# A minibinder against a DUF6036 domain-containing protein

The target was a DUF6036 domain-containing protein from Actinomycetota. Its site combined an aromatic patch, an exposed strand and several acidic side chains.

Target sequence: MEFDRDFSEFVALLARHDVRYMIVGGYALAAHGLPRATGDLDAWIWTDSANADRLLAALAEFGFGDVGIEHDDLTSDDCVVQLGYPPYRIDLLTQISGVDFDAAWTRHIEVVLGGVVVPFIGRDDLIVNKRATGRPQDVADVLRLTGDAPTVDDDRF

Starting binder: RFFLATKAYVRRVAAEGRPPTVESLAESLAREGIDVPRDDLERMVAGMHAAPPGDFAQKKRPQ

Co-folded model of the target and the binder:
Amino acid sequence: MEFDRDFSEFVALLARHDVRYMIVGGYALAAHGLPRATGDLDAWIWTDSANADRLLAALAEFGFGDVGIEHDDLTSDDCVVQLGYPPYRIDLLTQISGVDFDAAWTRHIEVVLGGVVVPFIGRDDLIVNKRATGRPQDVADVLRLTGDAPTVDDDRF
Amino acid sequence: RFFLATKAYVRRVAAEGRPPTVESLAESLAREGIDVPRDDLERMVAGMHAAPPGDFAQKKRPQ
């Protein structure tokens, strides 16, 4: 359900505004072969000033121009902006543990969702991120990604 | 749109001085043609109670 509606519209709008970002978190786990996705869409944002301006324009067009998101939020290196409520939430992240955005960008993968090319964090960078975060669920995720979990880059499991 | 309907709902109930409830959220979304499972509505309402009245976006420093 979450994949079919507002998340597809949101990523389409990011693409139309040429916003640089990568999907991370639960949807990235699903893209790399773990069977369960979270209800949240986690987008790791490039904190470039011009990218922040393009993202603000995309957010305004989506209907979030009046929710208090500012340029400084989107260029800060330790900010999370949360839109909506679980299980239907969009998280905009300016930093994630253990990985550098520019380096991870060179290794991102692309997944077609609803006719839109969507950038996702690469498998190795996702593993680095999970190890650096280090919570029990993150350790479990790493074991599944590196141990007995199937790891394929396609829309089938 | 689901997010726009949800944003309008939380602002409306705050302006009217009412707390969000599962039943009124479900009715508001249904008027927009949006059908949400009850378990999800319960989670949404819990999140609305955890936030300041009328706020749709939250900003956090996760470090």

All structures and outcomes here were computed, and none was tested experimentally. Each variant was made from, and compared with, the best design so far, called the incumbent.

## The helices and the aromatic patch

K7R+V10M+Q58N changed binder Lys7, which bonded to the target's Gly63 backbone and Asp66; Val10, which rested on target Tyr85; and Gln58, whose backbone paired with target Gln82. The variant was likely a far poorer binder than the incumbent. No reliable pose emerged, leaving the cause unresolved.

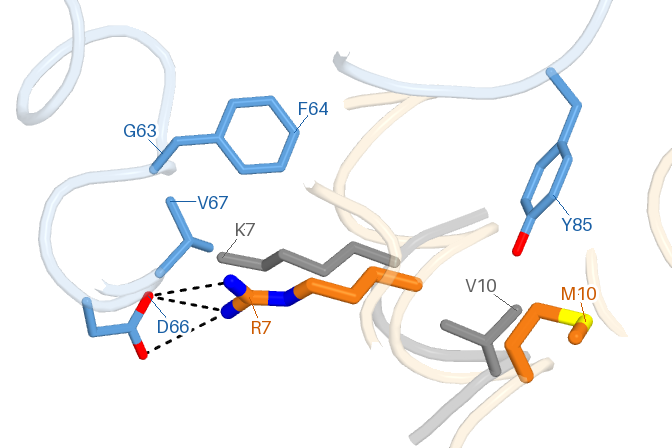
K7R and V10M near target Gly63, Asp66 and Tyr85, with old side chains gray, new ones orange and target residues blue. Throughout, dashed lines are the polar contacts of just the one model drawn; only those that persist from model to model count as bonds in the text.

F3H+A57V replaced binder Phe3, nestled among target Phe7, Phe62, Phe64, Tyr88 and Ile90, and Ala57, which touched target Val67. The complex was predicted to form about as readily. His3 hydrogen-bonded to target Asp6 and the Tyr88 backbone, and Val57 reached target Ile69 and Leu83. Reduced aromatic packing and loss of binder Arg1's salt bridge to target Glu9 may have offset these gains. The incumbent stayed.

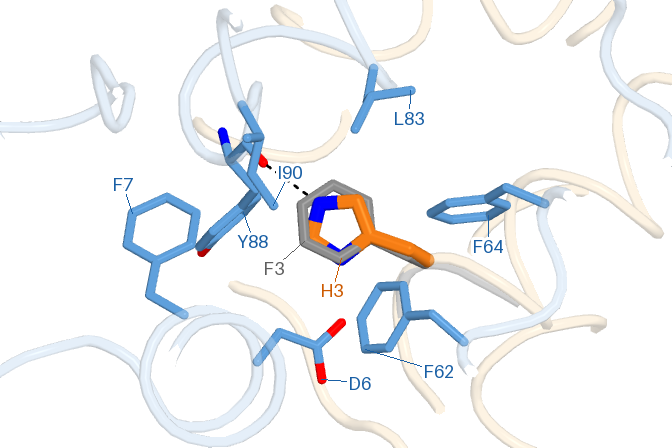
F3H among target Asp6, Phe7, Phe64, Tyr88 and Ile90.

F3V+M48W altered the same binder phenylalanine and Met48, which lay against target Tyr85. Upon these mutations, the modelled complex formed far less readily, without a dependable pose. Valine may have underfilled the pocket, or tryptophan crowded the tyrosine.

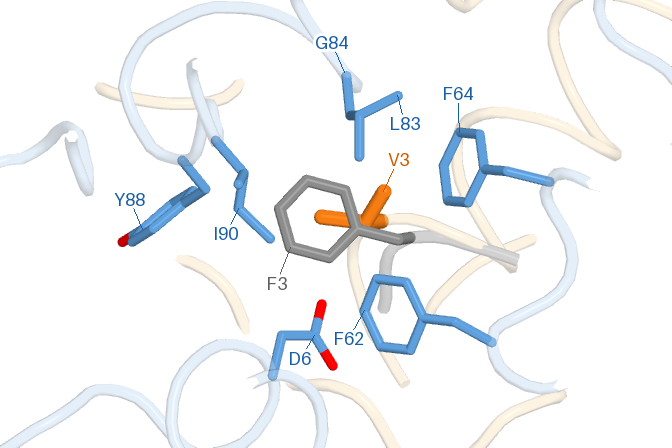
F3V near target Phe62, Phe64, Tyr88 and Ile90.

V10Q+M44I changed two binder residues flanking target Tyr85; Met44 also touched target Tyr88 and made a backbone bond to Pro86. The result was likely a much poorer binder, with no trustworthy placement. Polar glutamine or branched isoleucine may have fitted the ring badly.

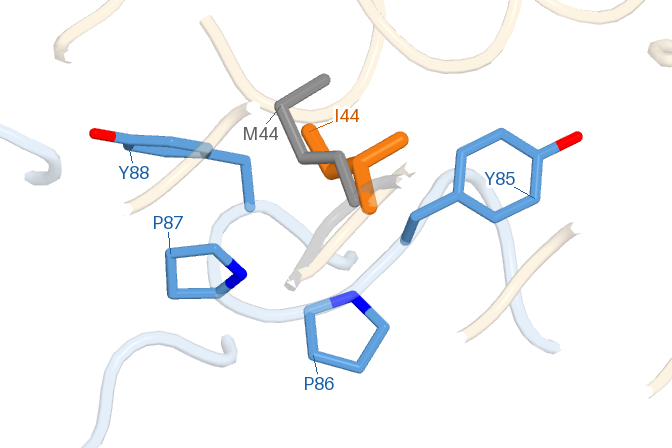
M44I, laid onto the earlier pose, beside target Tyr85, Pro86 and Tyr88.

## The two ends of the binder

A46K+A57V+P62R changed binder Ala46, which had no lasting target contact; Ala57, beside target Val67; and Pro62, against target Asp78. The complex was expected to form about as readily, and the incumbent stayed. Val57 again extended its packing and Arg62 made a backbone bond to target Asp78, but binder Phe3 lost some contacts, perhaps cancelling the benefit.

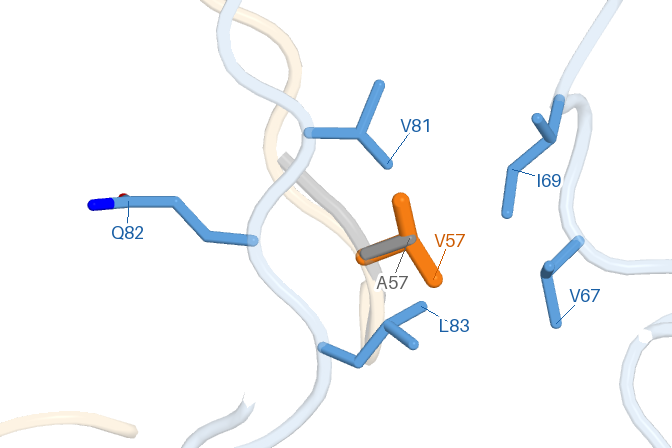
A57V near target Val67, Ile69 and Leu83.

F2L+F3H+P62R replaced binder Phe2, against target Tyr88, together with Phe3 in the aromatic pocket and Pro62 at target Asp78. The modelled complex formed more readily, and this variant became the incumbent. Leu2 kept its predecessor's contacts, while His3 made its polar bonds and retained most of the pocket packing. Arg62 bonded to target Asp78 through a backbone that, unlike proline's, can donate a hydrogen bond. Binder Arg1 lost target Glu9. F3H and P62R had each appeared in neutral variants, so the gain belonged to the combination.

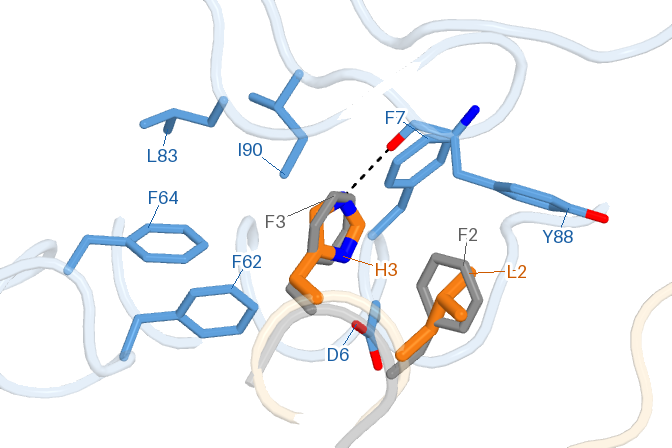
F3H and F2L near target Asp6, Phe7, Phe64 and Tyr88.

K7E+G47A changed binder Lys7, partner of target Gly63 and Asp66, and Gly47, which grazed target Tyr85. This was likely a poorer binder than the incumbent. Ala47 gained packing on target Tyr85 and Pro86, but Glu7 lost both of lysine's bonds. Placing an acid near target Asp66 plausibly outweighed the added packing.

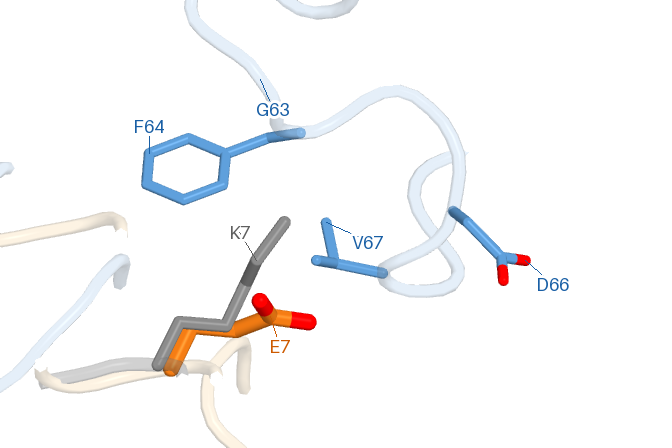
K7E near target Gly63, Phe64, Asp66 and Val67.

R1M+D55S replaced binder Arg1, now close to target Arg5, and Asp55, whose backbone bonded to target Tyr85. The complex was predicted to form more readily, making this the incumbent. Met1 kept a backbone bond to target Asp6, and Ser55 kept the one to Tyr85. Relief of repulsion between the arginines was a plausible cause, although removing an acid from a binder facing an acidic site could also have helped.

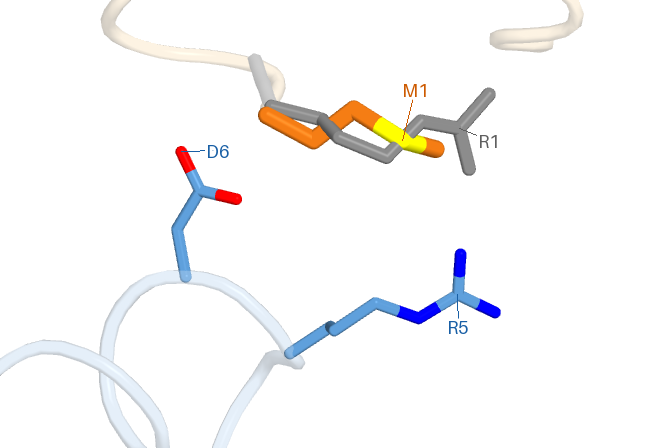
R1M beside target Arg5 and Asp6.

## The third helix and the strand

D39E+G47A changed binder Asp39, which had no persistent target contact, and Gly47, at the edge of target Tyr85. Upon these mutations, the computed complex formed far less readily and lacked a reliable pose. The earlier contacts offered no clear explanation.

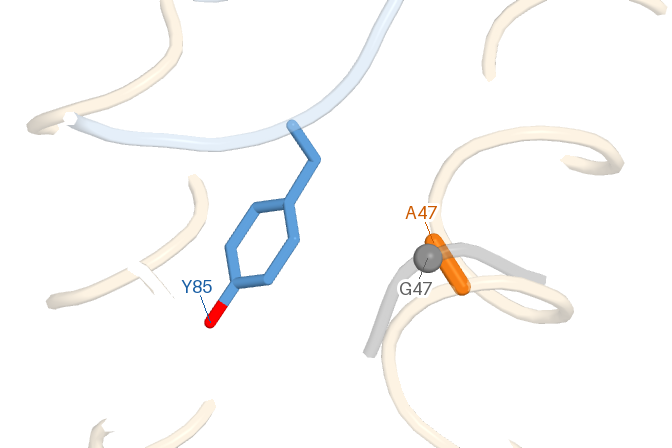
G47A, laid onto the earlier pose, beside target Tyr85.

D39E+A57V paired the same Asp39 mutation with enlargement of binder Ala57, next to target Val67. It was likely a much poorer binder, again without a settled pose. Both partner mutations had allowed a pose in earlier backgrounds, so suspicion fell on D39E, although it was never tested alone.

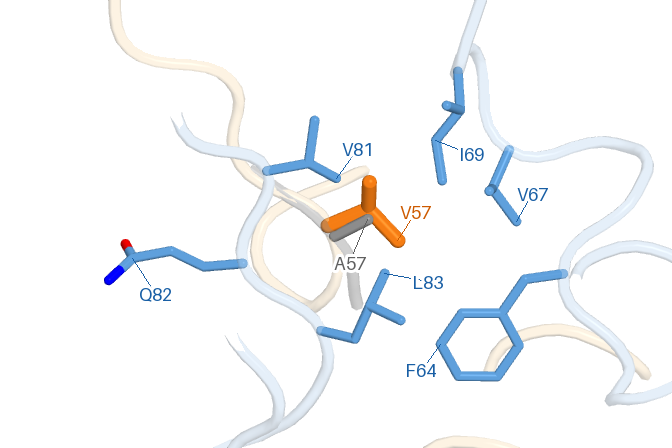
A57V near target Val67, Ile69, Val81 and Leu83.

M48L+F56Y+K60W altered binder Met48, on target Tyr85; Phe56, packed against target Phe64, Leu83, Gly84 and Tyr85; and Lys60, bonded to target Val80 and Gln82. The complex was expected to form far less readily, and its geometry was uncertain. A hydroxyl may have suited the hydrophobic pocket poorly, while tryptophan could have disturbed the contact with target Gln82.

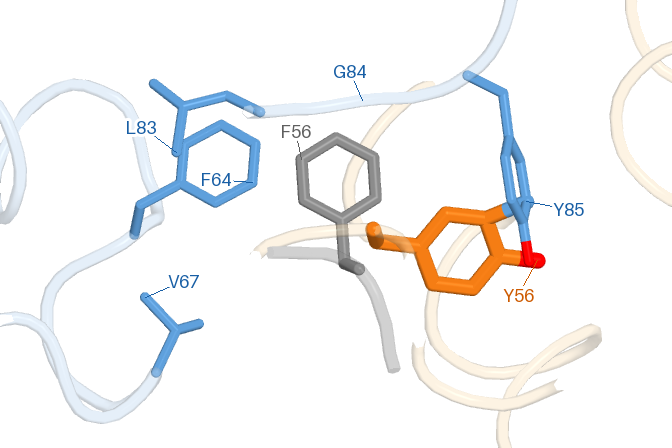
F56Y among target Phe64, Leu83, Gly84 and Tyr85.

L2H+P37Y+A57F changed binder Leu2 and Pro37, which respectively pressed on and brushed target Tyr88, and Ala57, at target Val67. The modelled complex formed much less readily, with no credible pose. Position 57 had accommodated valine, but any of these three rings might have been too bulky.

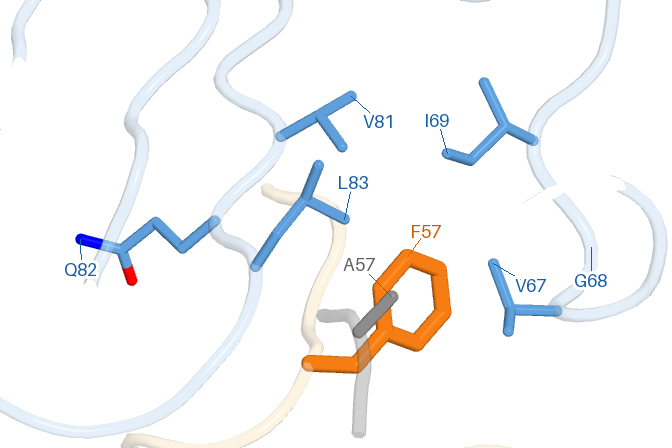
A57F near target Val67, Ile69 and Leu83.

R11M+F56Q+K60A removed binder Arg11, salt-bridged to target Asp66; Phe56, in the pocket by target Leu83; and Lys60, hydrogen-bonded to target Gln82. This was likely a far poorer binder and could not be placed reliably. Giving up hydrophobic packing and two polar contacts together was probably too costly.

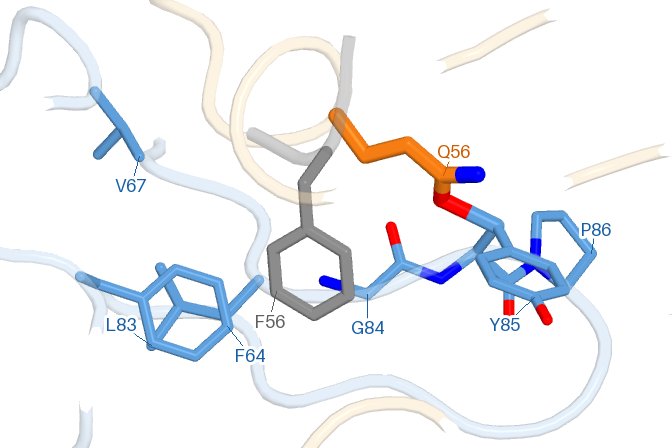
F56Q among target Phe64, Leu83, Gly84 and Tyr85.

D40N+F56L+R62K changed binder Asp40, which touched target Pro87 and hydrogen-bonded to Tyr88; the pocket residue Phe56; and Arg62, against target Asp78. The complex was predicted to form far less readily, with no secure pose. Tyrosine, glutamine and leucine at position 56 had all accompanied large losses, suggesting a close fit for phenylalanine, though other mutations were always present.

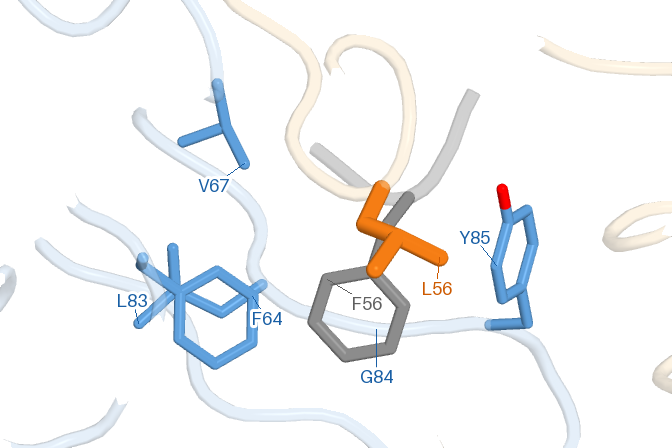
F56L among target Phe64, Leu83, Gly84 and Tyr85.

## Charged contacts and their neighbours

K59T+R62Q replaced binder Lys59, bonded to the target's Gly68 backbone and Asp73, and Arg62, at target Asp78. The computed complex formed far less readily. Thr59 still touched target Asp73 but lost both bonds, and Gln62 kept only its backbone bond. Removing two positive charges from this acidic stretch was the likely cause.

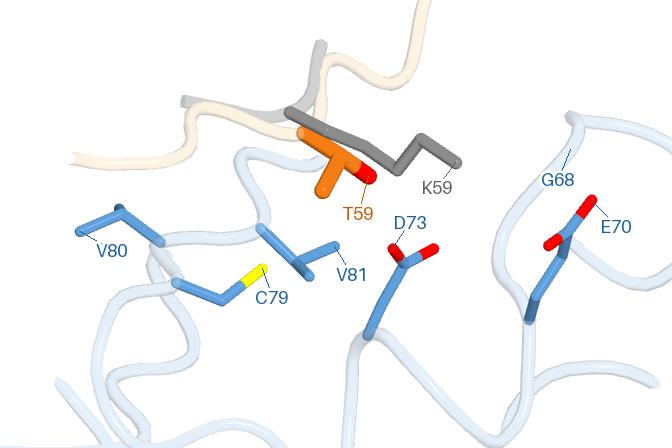
K59T near target Gly68, Glu70 and Asp73.

R11G+M44H+Q58E altered binder Arg11, paired with target Asp66; Met44, against target Tyr85 and Tyr88; and Gln58, paired with target Gln82. It was likely a much poorer binder, lacking a dependable pose. Glycine removed the salt-bridging side chain and could have loosened the helix, but the other mutations may have contributed.

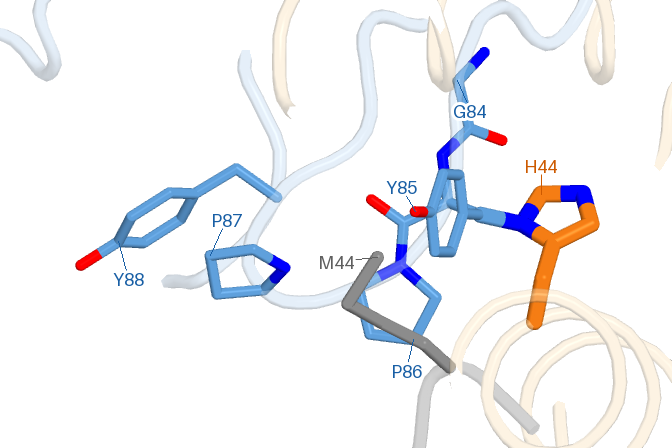
M44H beside target Tyr85, Pro86, Pro87 and Tyr88.

M1R+L4S+M48L changed binder Met1, backbone-bonded to target Asp6; Leu4, on target Gly63; and Met48, on target Tyr85. The complex was expected to form far less readily. Arg1 kept the backbone bond, but Ser4 only skimmed the target. Leu48 still met target Tyr85 and binder Ala51 reached it, whereas binder Thr6, Val10 and Met44 lost it. Looser packing around that ring probably mattered.

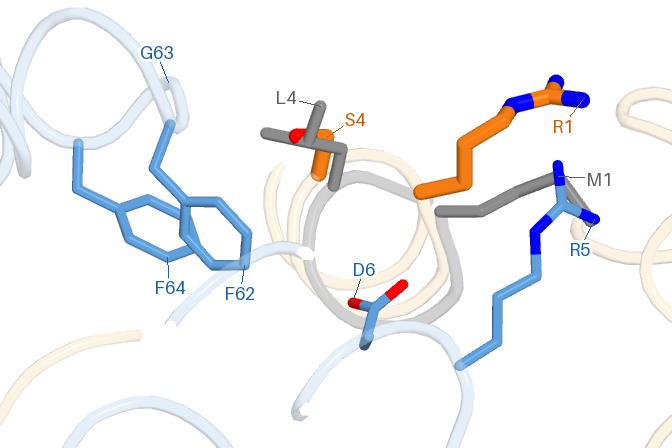
M1R and L4S near target Arg5, Asp6, Phe62 and Gly63.

K7E+M44Y+K59E changed the binder lysines paired with target Asp66 and Asp73, along with Met44 at the target tyrosines. The modelled complex formed far less readily, and no reliable pose remained. Repulsion at both aspartates was plausible, as was crowding by Tyr44.

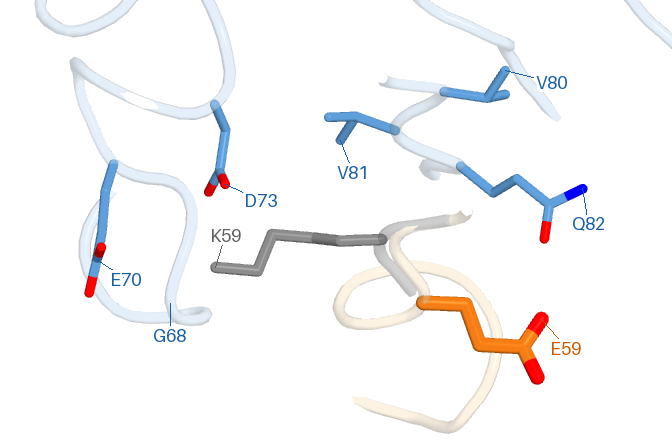
K59E near target Gly68, Glu70 and Asp73.

## What the target wants from a binder

The best design carried R1M+F2L+F3H+D55S+P62R and was predicted to bind far better than the start, with a confidently modelled interface.

Final binder: MLHLATKAYVRRVAAEGRPPTVESLAESLAREGIDVPRDDLERMVAGMHAAPPGSFAQKKRRQ

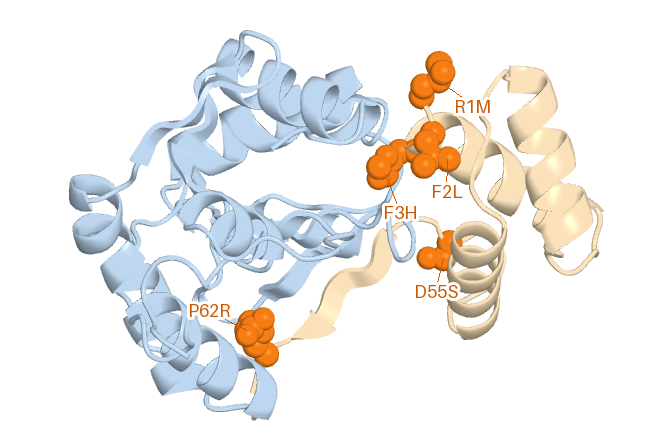
The final complex, with the target pale blue, the binder pale orange and side chains differing from the start as orange spheres.

The predictions favored a ring at binder position 3, where histidine combined packing with hydrogen bonds to target Asp6 and Tyr88, and phenylalanine at 56, against target Phe64 and Leu83. They favored hydrophobic Leu2 and Leu4 on the binder's first helix, and Val10, Met44 and Met48 around target Tyr85. The binder's backbone at 56, 58, 60 and 62 paired with the target's strand and its flanks.

Positive side chains suited the acidic surroundings: binder Lys7 and Arg11 faced target Asp66, while Lys59, Arg61 and Arg62 lined target Asp73 and Asp78. Position 1, near target Arg5, was the exception, and the best design was uncharged there and at 55.

The predictions disfavored variants with acids at binder positions 7 or 59, replacements for Phe56 or Met44, or glutamate at 39. Because mutations always came in groups, these preferences remained inferences about individual positions.